Refining a minibinder against ClpS

The starting design was a helical minibinder of 93 residues that rested its first and fourth helices against the ATP-dependent Clp protease adapter protein ClpS from Verrucomicrobiota. All structures and binding effects described here were computed, and none was measured.

Target sequence: MAVAQLTSPEVVKEESVEDKVKEAFDQLWGVIVWNDPINLMSYVVYVFQRVLKMSKQDATRHMLEVHNKGKSMVAKETKEKAELLVHQLQGFGLQATMEKT

Starting design: DEELEKEKEKAMNVFLAFIEEEYPGPFGEKFAKEMRKEFEKTKGLSLKEQKKILIAFIRRFFDENPDYKDEEDFIIDKLEIVYEILEEAEESR

Folding the sequences together gives this model.
């Protein structure tokens, strides 16, 4: 069977809007920041505000999560945006990764 | 017209289900309920006009629920994905 369809060999079924939205949301990636004893808590808050555009309150909540639980998911974005955020966070010296959600 | 309105409704259902999964509990339930009411008021409008109204509602909602203010941009970004998909489908007809 071809990718999507049964009846006409080269007529590919077009995805419904509903299915496209579901797939877009299923392909979001979580950006994870990991605990790193080198970085000061206030520096982590600053980086979260600058890179992730968080309020100070939200950046502090995520920083405390990193400190207390070893990691925090600080964003859920498309793959390309998550890759950019990970790269930026790493550029500021944080331990950042991404994972499919 | 009627087919477009049905596609908008189906897309909104997926969006609000996603929001309720991301924010289980009273906050997500309140947002989804109020957003659906606002969505129903936009029937018959163009996609651009509808999106503008829904984004404005989201901003007002978070002004009234400031403890969750930092979720505003995430939710707006996901709504924009929905409307990009709807706009592409409309252009492809």
């Amino acid at each position: 069977m071809a990718v999507a369809q049964l009846t006409s060999p080269e007529v590919v079924k077009e995805e419904s809007v509903e299915d496209k939205v579901k797939e877009a949301f299923d392909q979001l990636w979580g950006v994870i920041v990991w605990n790193d004893p080198i970085n000061l808590m206030s520096y982590v808050v600053y980086v979260f505000q600058r890179v992730l555009k968080m309020s100070k309150q939200d950046a502090t909540r995520h920083m405390l999560e990193v400190h207390n639980k070893g990691k925090s998911m600080v964003a859920k974005e498309t793959k390309e945006k998550a890759e950019l955020l990970v790269h930026q966070l790493q550029g500021f010296g944080l331990q950042a990764t991404m994972e499919k959600t | 017209d009627e087919e477009l309105e049905k596609e908008k409704e189906k897309a909104m259902n997926v969006f609000l289900a996603f929001i309720e999964e991301e924010y289980p509990g009273p906050f997500g339930e309140k947002f989804a309920k109020e957003m659906r009411k606002e969505f129903e008021k936009t029937k018959g409008l163009s996609l651009k006009e509808q999106k503008k109204i829904l984004i404005a509602f989201i901003r007002r909602f978070f002004d009234e629920n400031p403890d969750y203010k930092d979720e505003e941009d995430f939710i707006i970004d996901k709504l924009e994905i929905v409307y990009e998909i709807l706009e592409e489908a409309e252009e492809s007809r």

The binder's Val14, Phe15, Phe18, Ile81, Val82, Ile85 and Leu86 covered a hydrophobic strip formed by target Val17, Val21, Phe25 and Leu28. Beside it lay a more polar region, where binder Glu22 and Lys78 formed salt bridges with target Lys76 and Glu77, respectively. Each candidate was built from and compared with the parent sequence, meaning the best design up to that point.

The first candidate was A17E/D70E/I85V. Binder Ala17 had no stable contact, Asp70 hydrogen-bonded to target Ser55 near target Asp58, and binder Ile85 lay against target Val17, Lys20 and Val21. The modelled interface held level, so the parent sequence stayed. The binder shifted, its Glu70 found no partner, and its shorter Val85 no longer reached target Val17. Binder Glu7 met that valine instead, so gains may have offset losses.

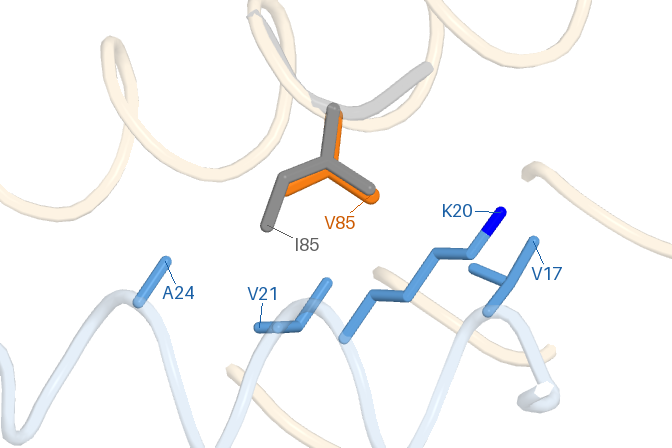
I85V near target Val17, Lys20, Val21 and Ala24, with the old binder overlaid on the new pose, the old side chain gray, the new one orange and target residues blue. Each close-up shows one of several predicted models, with close polar atoms joined by dashes; the description keeps to bonds found in a majority of the models.

F15Y added a hydroxyl to the binder ring that touched target Phe25. The modelled interface was essentially unchanged, and the change was set aside. Tyrosine kept the same contact, probably because either aromatic ring can cover that surface.

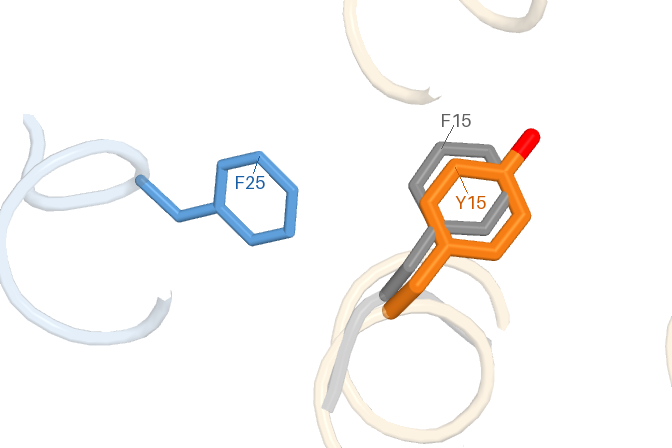
F15Y beside target Phe25.

V82I lengthened a binder side chain seated against target Val21 and Phe25. The modelled interface deteriorated. This candidate could not be placed reliably on the target, leaving no new contacts to interpret. One possibility is that valine already filled the space and an extra carbon crowded it.

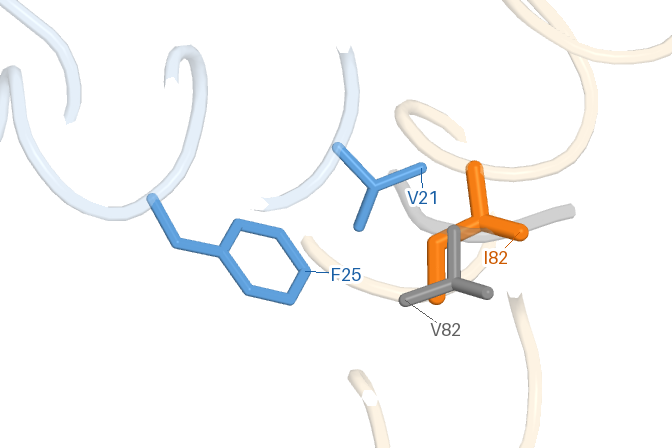
V82I with target Val21 and Phe25.

K78L replaced a binder lysine that lay across target Phe25 and Leu28, hydrogen-bonded to the backbone of target Lys76 and paired with target Glu77. It made little difference to the modelled interface and was not adopted. Leucine kept only the hydrophobic contacts, while binder Phe74 gained one with target Leu28. Better nonpolar packing may have paid for the lost polar bonds.

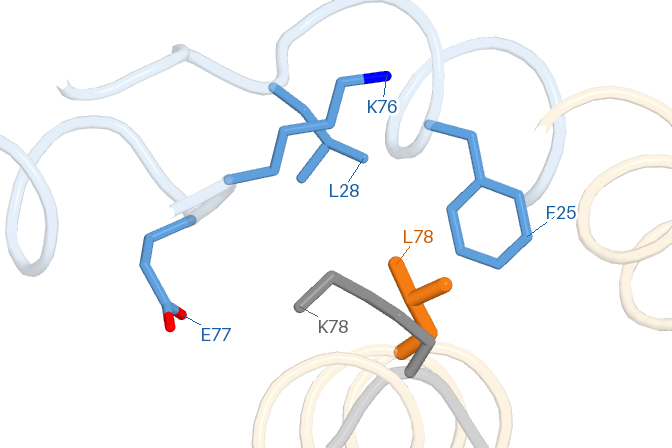
K78L among target Phe25, Leu28, Lys76 and Glu77.

D70S removed the binder carboxylate that bonded to target Ser55 and sat close to target Asp58. The modelled interface neither improved nor deteriorated, and the starting design remained the parent sequence. Serine made no lasting contact. Relief from charge repulsion plausibly balanced the loss of hydrogen bonding.

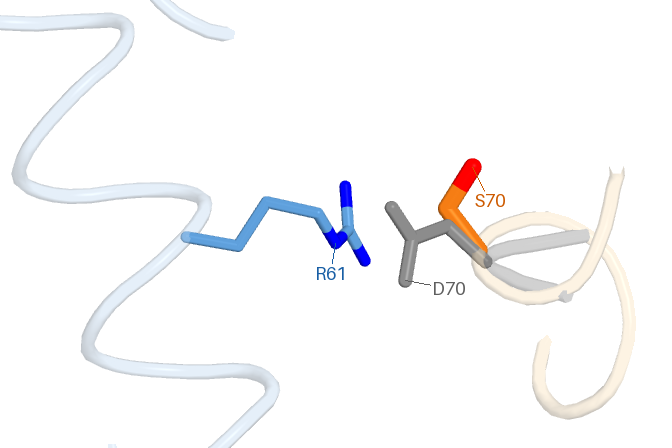
D70S with target Arg61, the old binder overlaid on the new pose.

K10V/D70S/K78L combined the previous two changes with one at binder Lys10, which leaned on target Glu18. The modelled interface improved, and this candidate became the parent sequence. Binder Val10 still touched target Glu18, binder Ser70 met target Met54, and binder Leu78 and Phe74 both reached target Leu28. A salt bridge also appeared between binder Asp73 and target Lys53. Since K10V was never tried alone, the gain could have come from that change or from cooperation among the three.

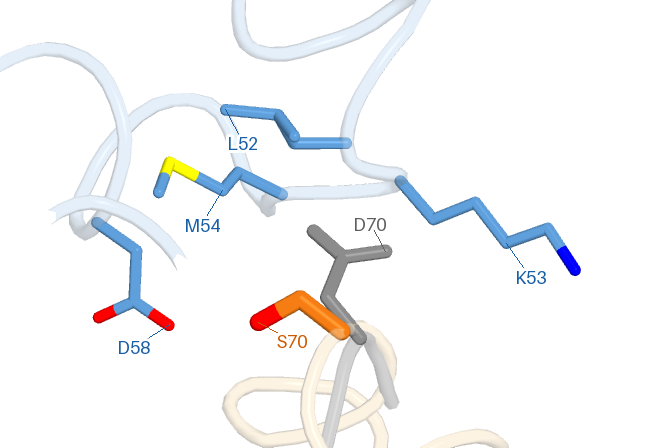
D70S near target Leu52, Lys53, Met54 and Asp58, the old binder overlaid on the new pose.

Next came K69S/F74A/L86S. Binder Lys69 only grazed target Lys53, binder Phe74 spanned target Leu28, Lys76 and Glu77, and binder Leu86 covered target Val17. The modelled interface deteriorated sharply. All three new side chains made only glancing contact. Removing two large hydrophobic groups probably left the target poorly covered, although the cost could not be divided among the changes.

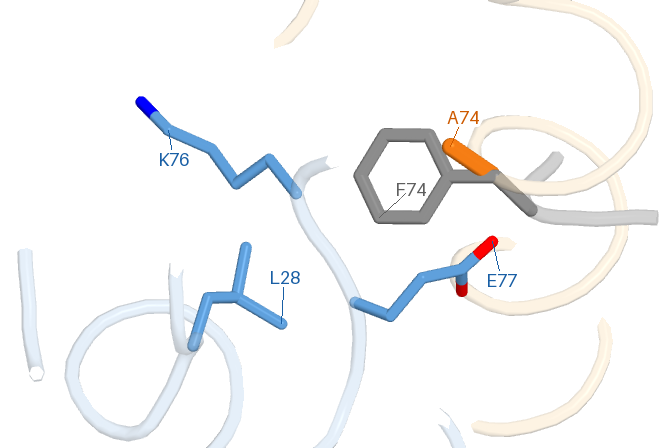
F74A with target Leu28, Lys76 and Glu77.

F15W/K69E/I85F enlarged the binder ring on target Phe25, reversed the charge near target Lys53 and replaced the isoleucine on target Val17, Lys20 and Val21. The modelled interface stayed much as it was, and nothing was carried forward. Binder Trp15 kept its aromatic partner and Glu69 remained marginal, while Phe85 exchanged target Val17 for Ala24. Both larger rings apparently fitted without adding much.

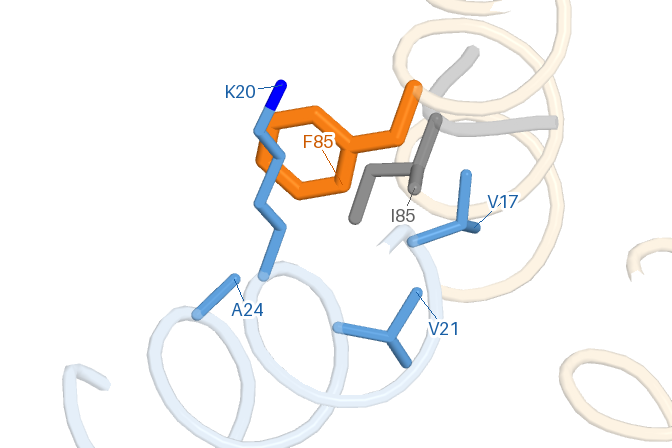
I85F with target Val17, Lys20, Val21 and Ala24.

I85F was then tried alone, replacing the same binder isoleucine on target Val17, Lys20 and Val21. With the modelled interface about level, the parent sequence was retained. The ring again reached target Ala24 in place of Val17, and binder Val82 again lost target Phe25. The added bulk seemed mainly to move the packing around.

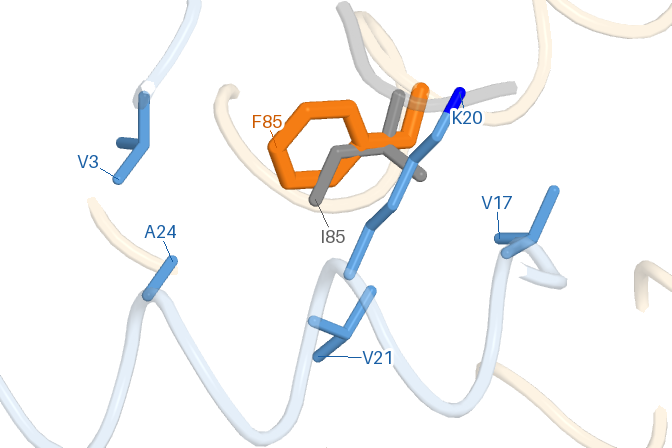
I85F among target Val3, Val17, Lys20, Val21 and Ala24.

E7M/F74D/D77L changed binder Glu7, which touched target Val17, and binder Phe74, which covered target Leu28, Lys76 and Glu77. It also replaced binder Asp77, which lay near target Glu77 and formed a salt bridge with target Lys81. This combination made the modelled interface deteriorate. Methionine kept the valine contact and leucine touched target Glu77, but binder Asp74 now brought a negative charge to that glutamate. Lost packing on target Leu28 and lost salt bridges to target Lys53 and Lys81 probably contributed as well.

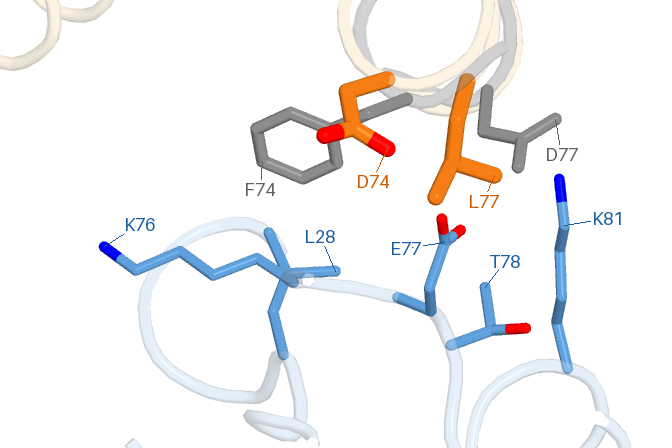
F74D/D77L with target Leu28, Lys76, Glu77, Thr78 and Lys81.

F15Y/A17E/E20K revisited the ring on target Phe25 and altered binder Ala17 and Glu20, neither of which touched the target consistently. The modelled interface improved, and all three changes entered the parent sequence. Binder Tyr15 stayed on target Phe25 and the other two still had no stable partner there, so the contacts did not explain the gain. Glutamate and lysine three residues apart can stabilize a helix, which may have helped.

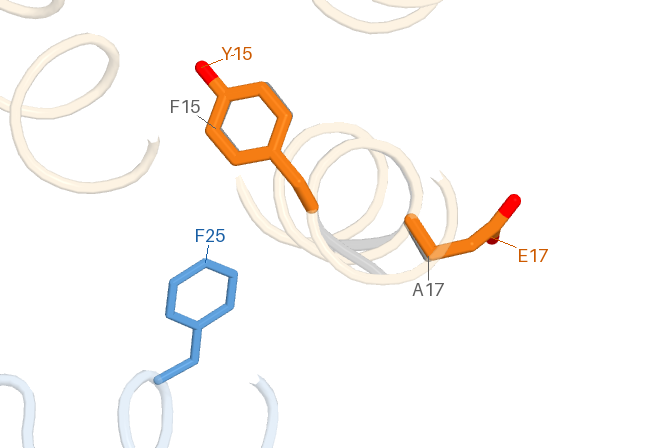
F15Y/A17E with target Phe25.

D77F put an aromatic ring in place of the binder aspartate lying near target Glu77 and paired with target Lys81. A large deterioration of the modelled interface followed. The ring touched target Thr78, but the salt bridges to target Lys81 and Lys53 disappeared, and binder Leu78 and Val82 lost target Leu28 and Val21, respectively. This single change suggested that the aspartate helped position the fourth helix, despite the like charge nearby.

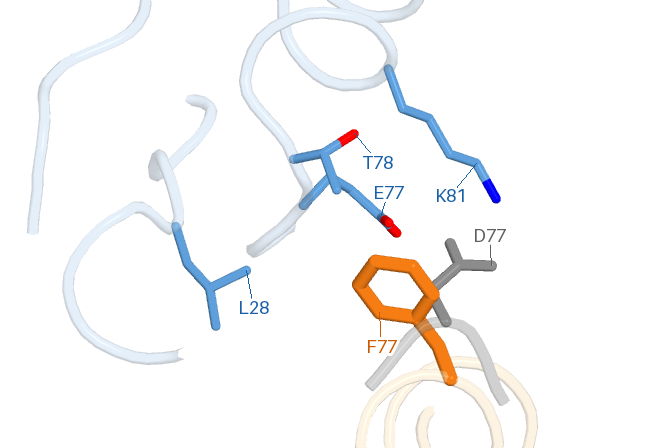
D77F near target Leu28, Glu77, Thr78 and Lys81.

V14T/S70E/F74W involved both contacting helices. Binder Val14 sat against target Val21, Lys22 and Phe25, and binder Ser70 against target Met54. Binder Phe74 covered target Leu28, Lys76 and Glu77, with a backbone hydrogen bond to the glutamate. The modelled interface deteriorated markedly. Threonine lost target Phe25, the new glutamate had no settled contact, and tryptophan traded target Glu77 for Thr101. A hydroxyl on the hydrophobic strip or an oversized ring could each have been responsible, but neither was isolated.

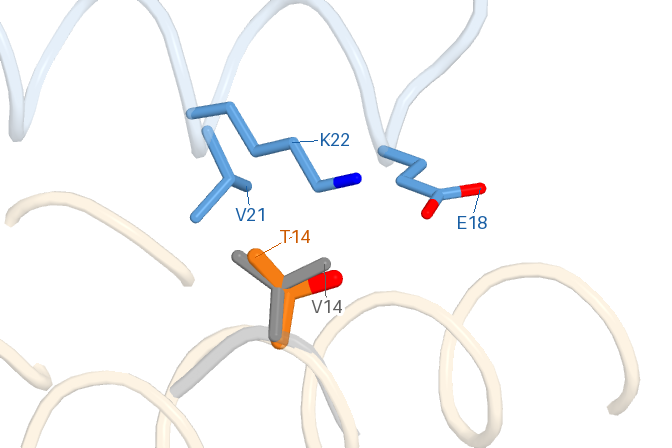
V14T with target Glu18, Val21 and Lys22, the old binder overlaid on the new pose.

In A11G/Y15D/I85T, the replaced binder residues were an alanine that brushed target Val17 and Val21, the tyrosine on target Phe25 and the isoleucine on target Val17, Lys20 and Val21. Here the modelled interface deteriorated severely, and no dependable pose emerged. Polar groups facing the strip would be costly to bury, and glycine tends to loosen helices, so several causes were plausible.

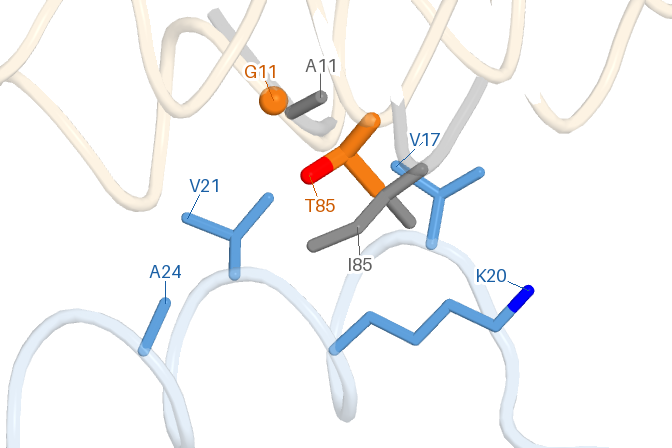
I85T/A11G with target Val17, Lys20, Val21 and Ala24.

L86F enlarged the binder side chain over target Val17. The modelled interface showed no clear change, and leucine was kept. The ring maintained the contact, joined by binder Ala11, while binder Val14 and Ile81 slipped off target Phe25. A gain at one end of the strip may have cancelled a loss farther along.

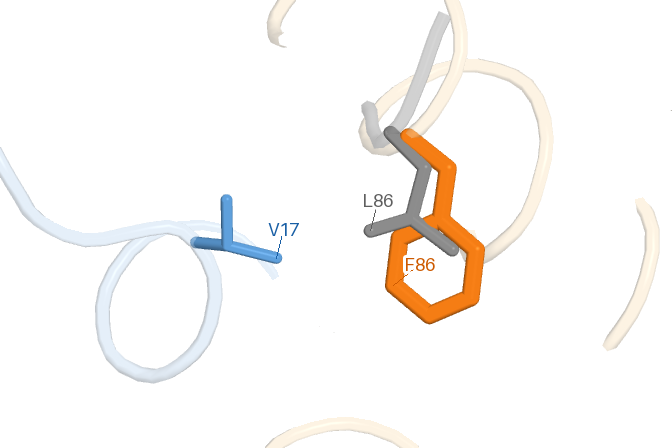
L86F beside target Val17.

D73W/F74D/D77N replaced the binder aspartates paired with target Lys53 and Lys81, along with the ring over target Leu28, Lys76 and Glu77. The modelled interface deteriorated. Each new residue found a partner: tryptophan lay on target Val74 and Ala75, aspartate formed a salt bridge with target Lys76, and asparagine bonded to that lysine's backbone. These contacts apparently did not make up for the original charge pairs and aromatic packing.

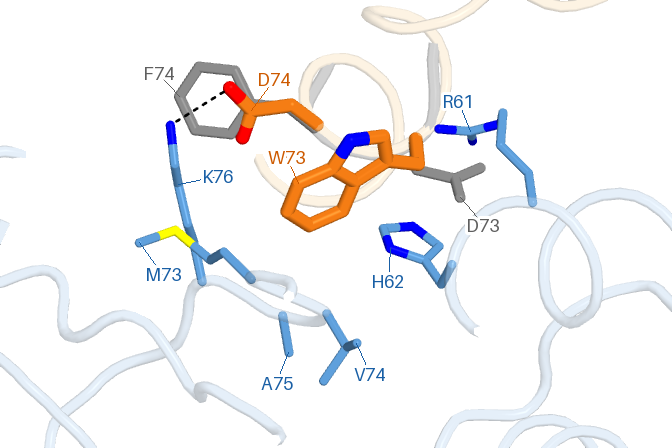
D73W/F74D with target Arg61, His62, Met73, Val74, Ala75 and Lys76, the old binder overlaid on the new pose.

F62I changed a phenylalanine in the binder's third helix that had no sustained contact with the target. The modelled interface improved, and the change was kept. Isoleucine made no such contact either, so direct interactions offered no explanation. Altered packing within the binder may have supported the contacting helices better.

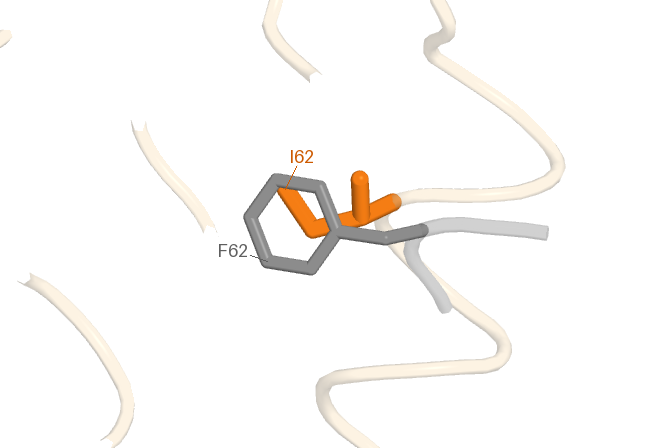
F62I, with no target residue close enough to be drawn.

That candidate was the best overall. It carried K10V/F15Y/A17E/E20K/F62I/D70S/K78L, and its modelled interface was confidently predicted and greatly improved over the start.

Final design: DEELEKEKEVAMNVYLEFIKEEYPGPFGEKFAKEMRKEFEKTKGLSLKEQKKILIAFIRRFIDENPDYKSEEDFIIDLLEIVYEILEEAEESR

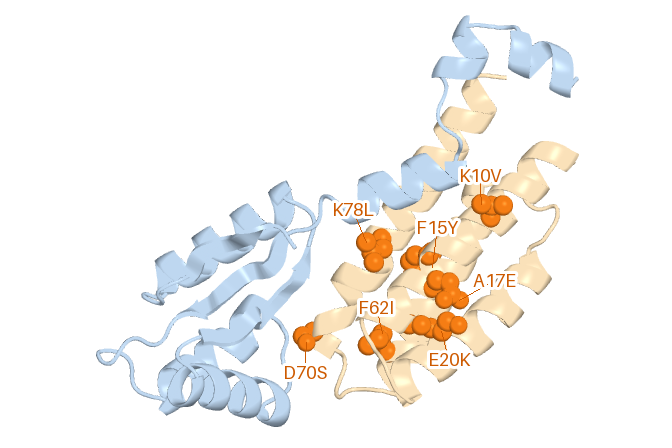
The whole final complex, with the target pale blue, the binder pale orange and side chains that differ from the start as orange spheres.

The predictions favored a binder that kept the target's Val17, Val21, Phe25 and Leu28 under a continuous hydrophobic cover. On the binder, this meant aliphatic side chains at 14, 78, 81, 82, 85 and 86 and aromatic rings at 15, 18 and 74. Position 82 preferred valine to isoleucine, whereas 15, 85 and 86 accepted larger side chains without clear benefit. Around that core, the favored design placed acidic residues at 22, 73 and 77 opposite target Lys76, Lys53 and Lys81, respectively. Binder Val10, Ser70 and Leu78 helped as a group, as did Tyr15, Glu17 and Lys20, while Ile62 helped from outside the interface.

The clearest things to avoid were isoleucine at binder position 82 and phenylalanine in place of binder Asp77, since each was tested alone. The predictions also disfavored every candidate that replaced binder Phe74 or put small polar residues at 14, 15, 85 or 86, although those changes always came with others and their individual costs remained uncertain.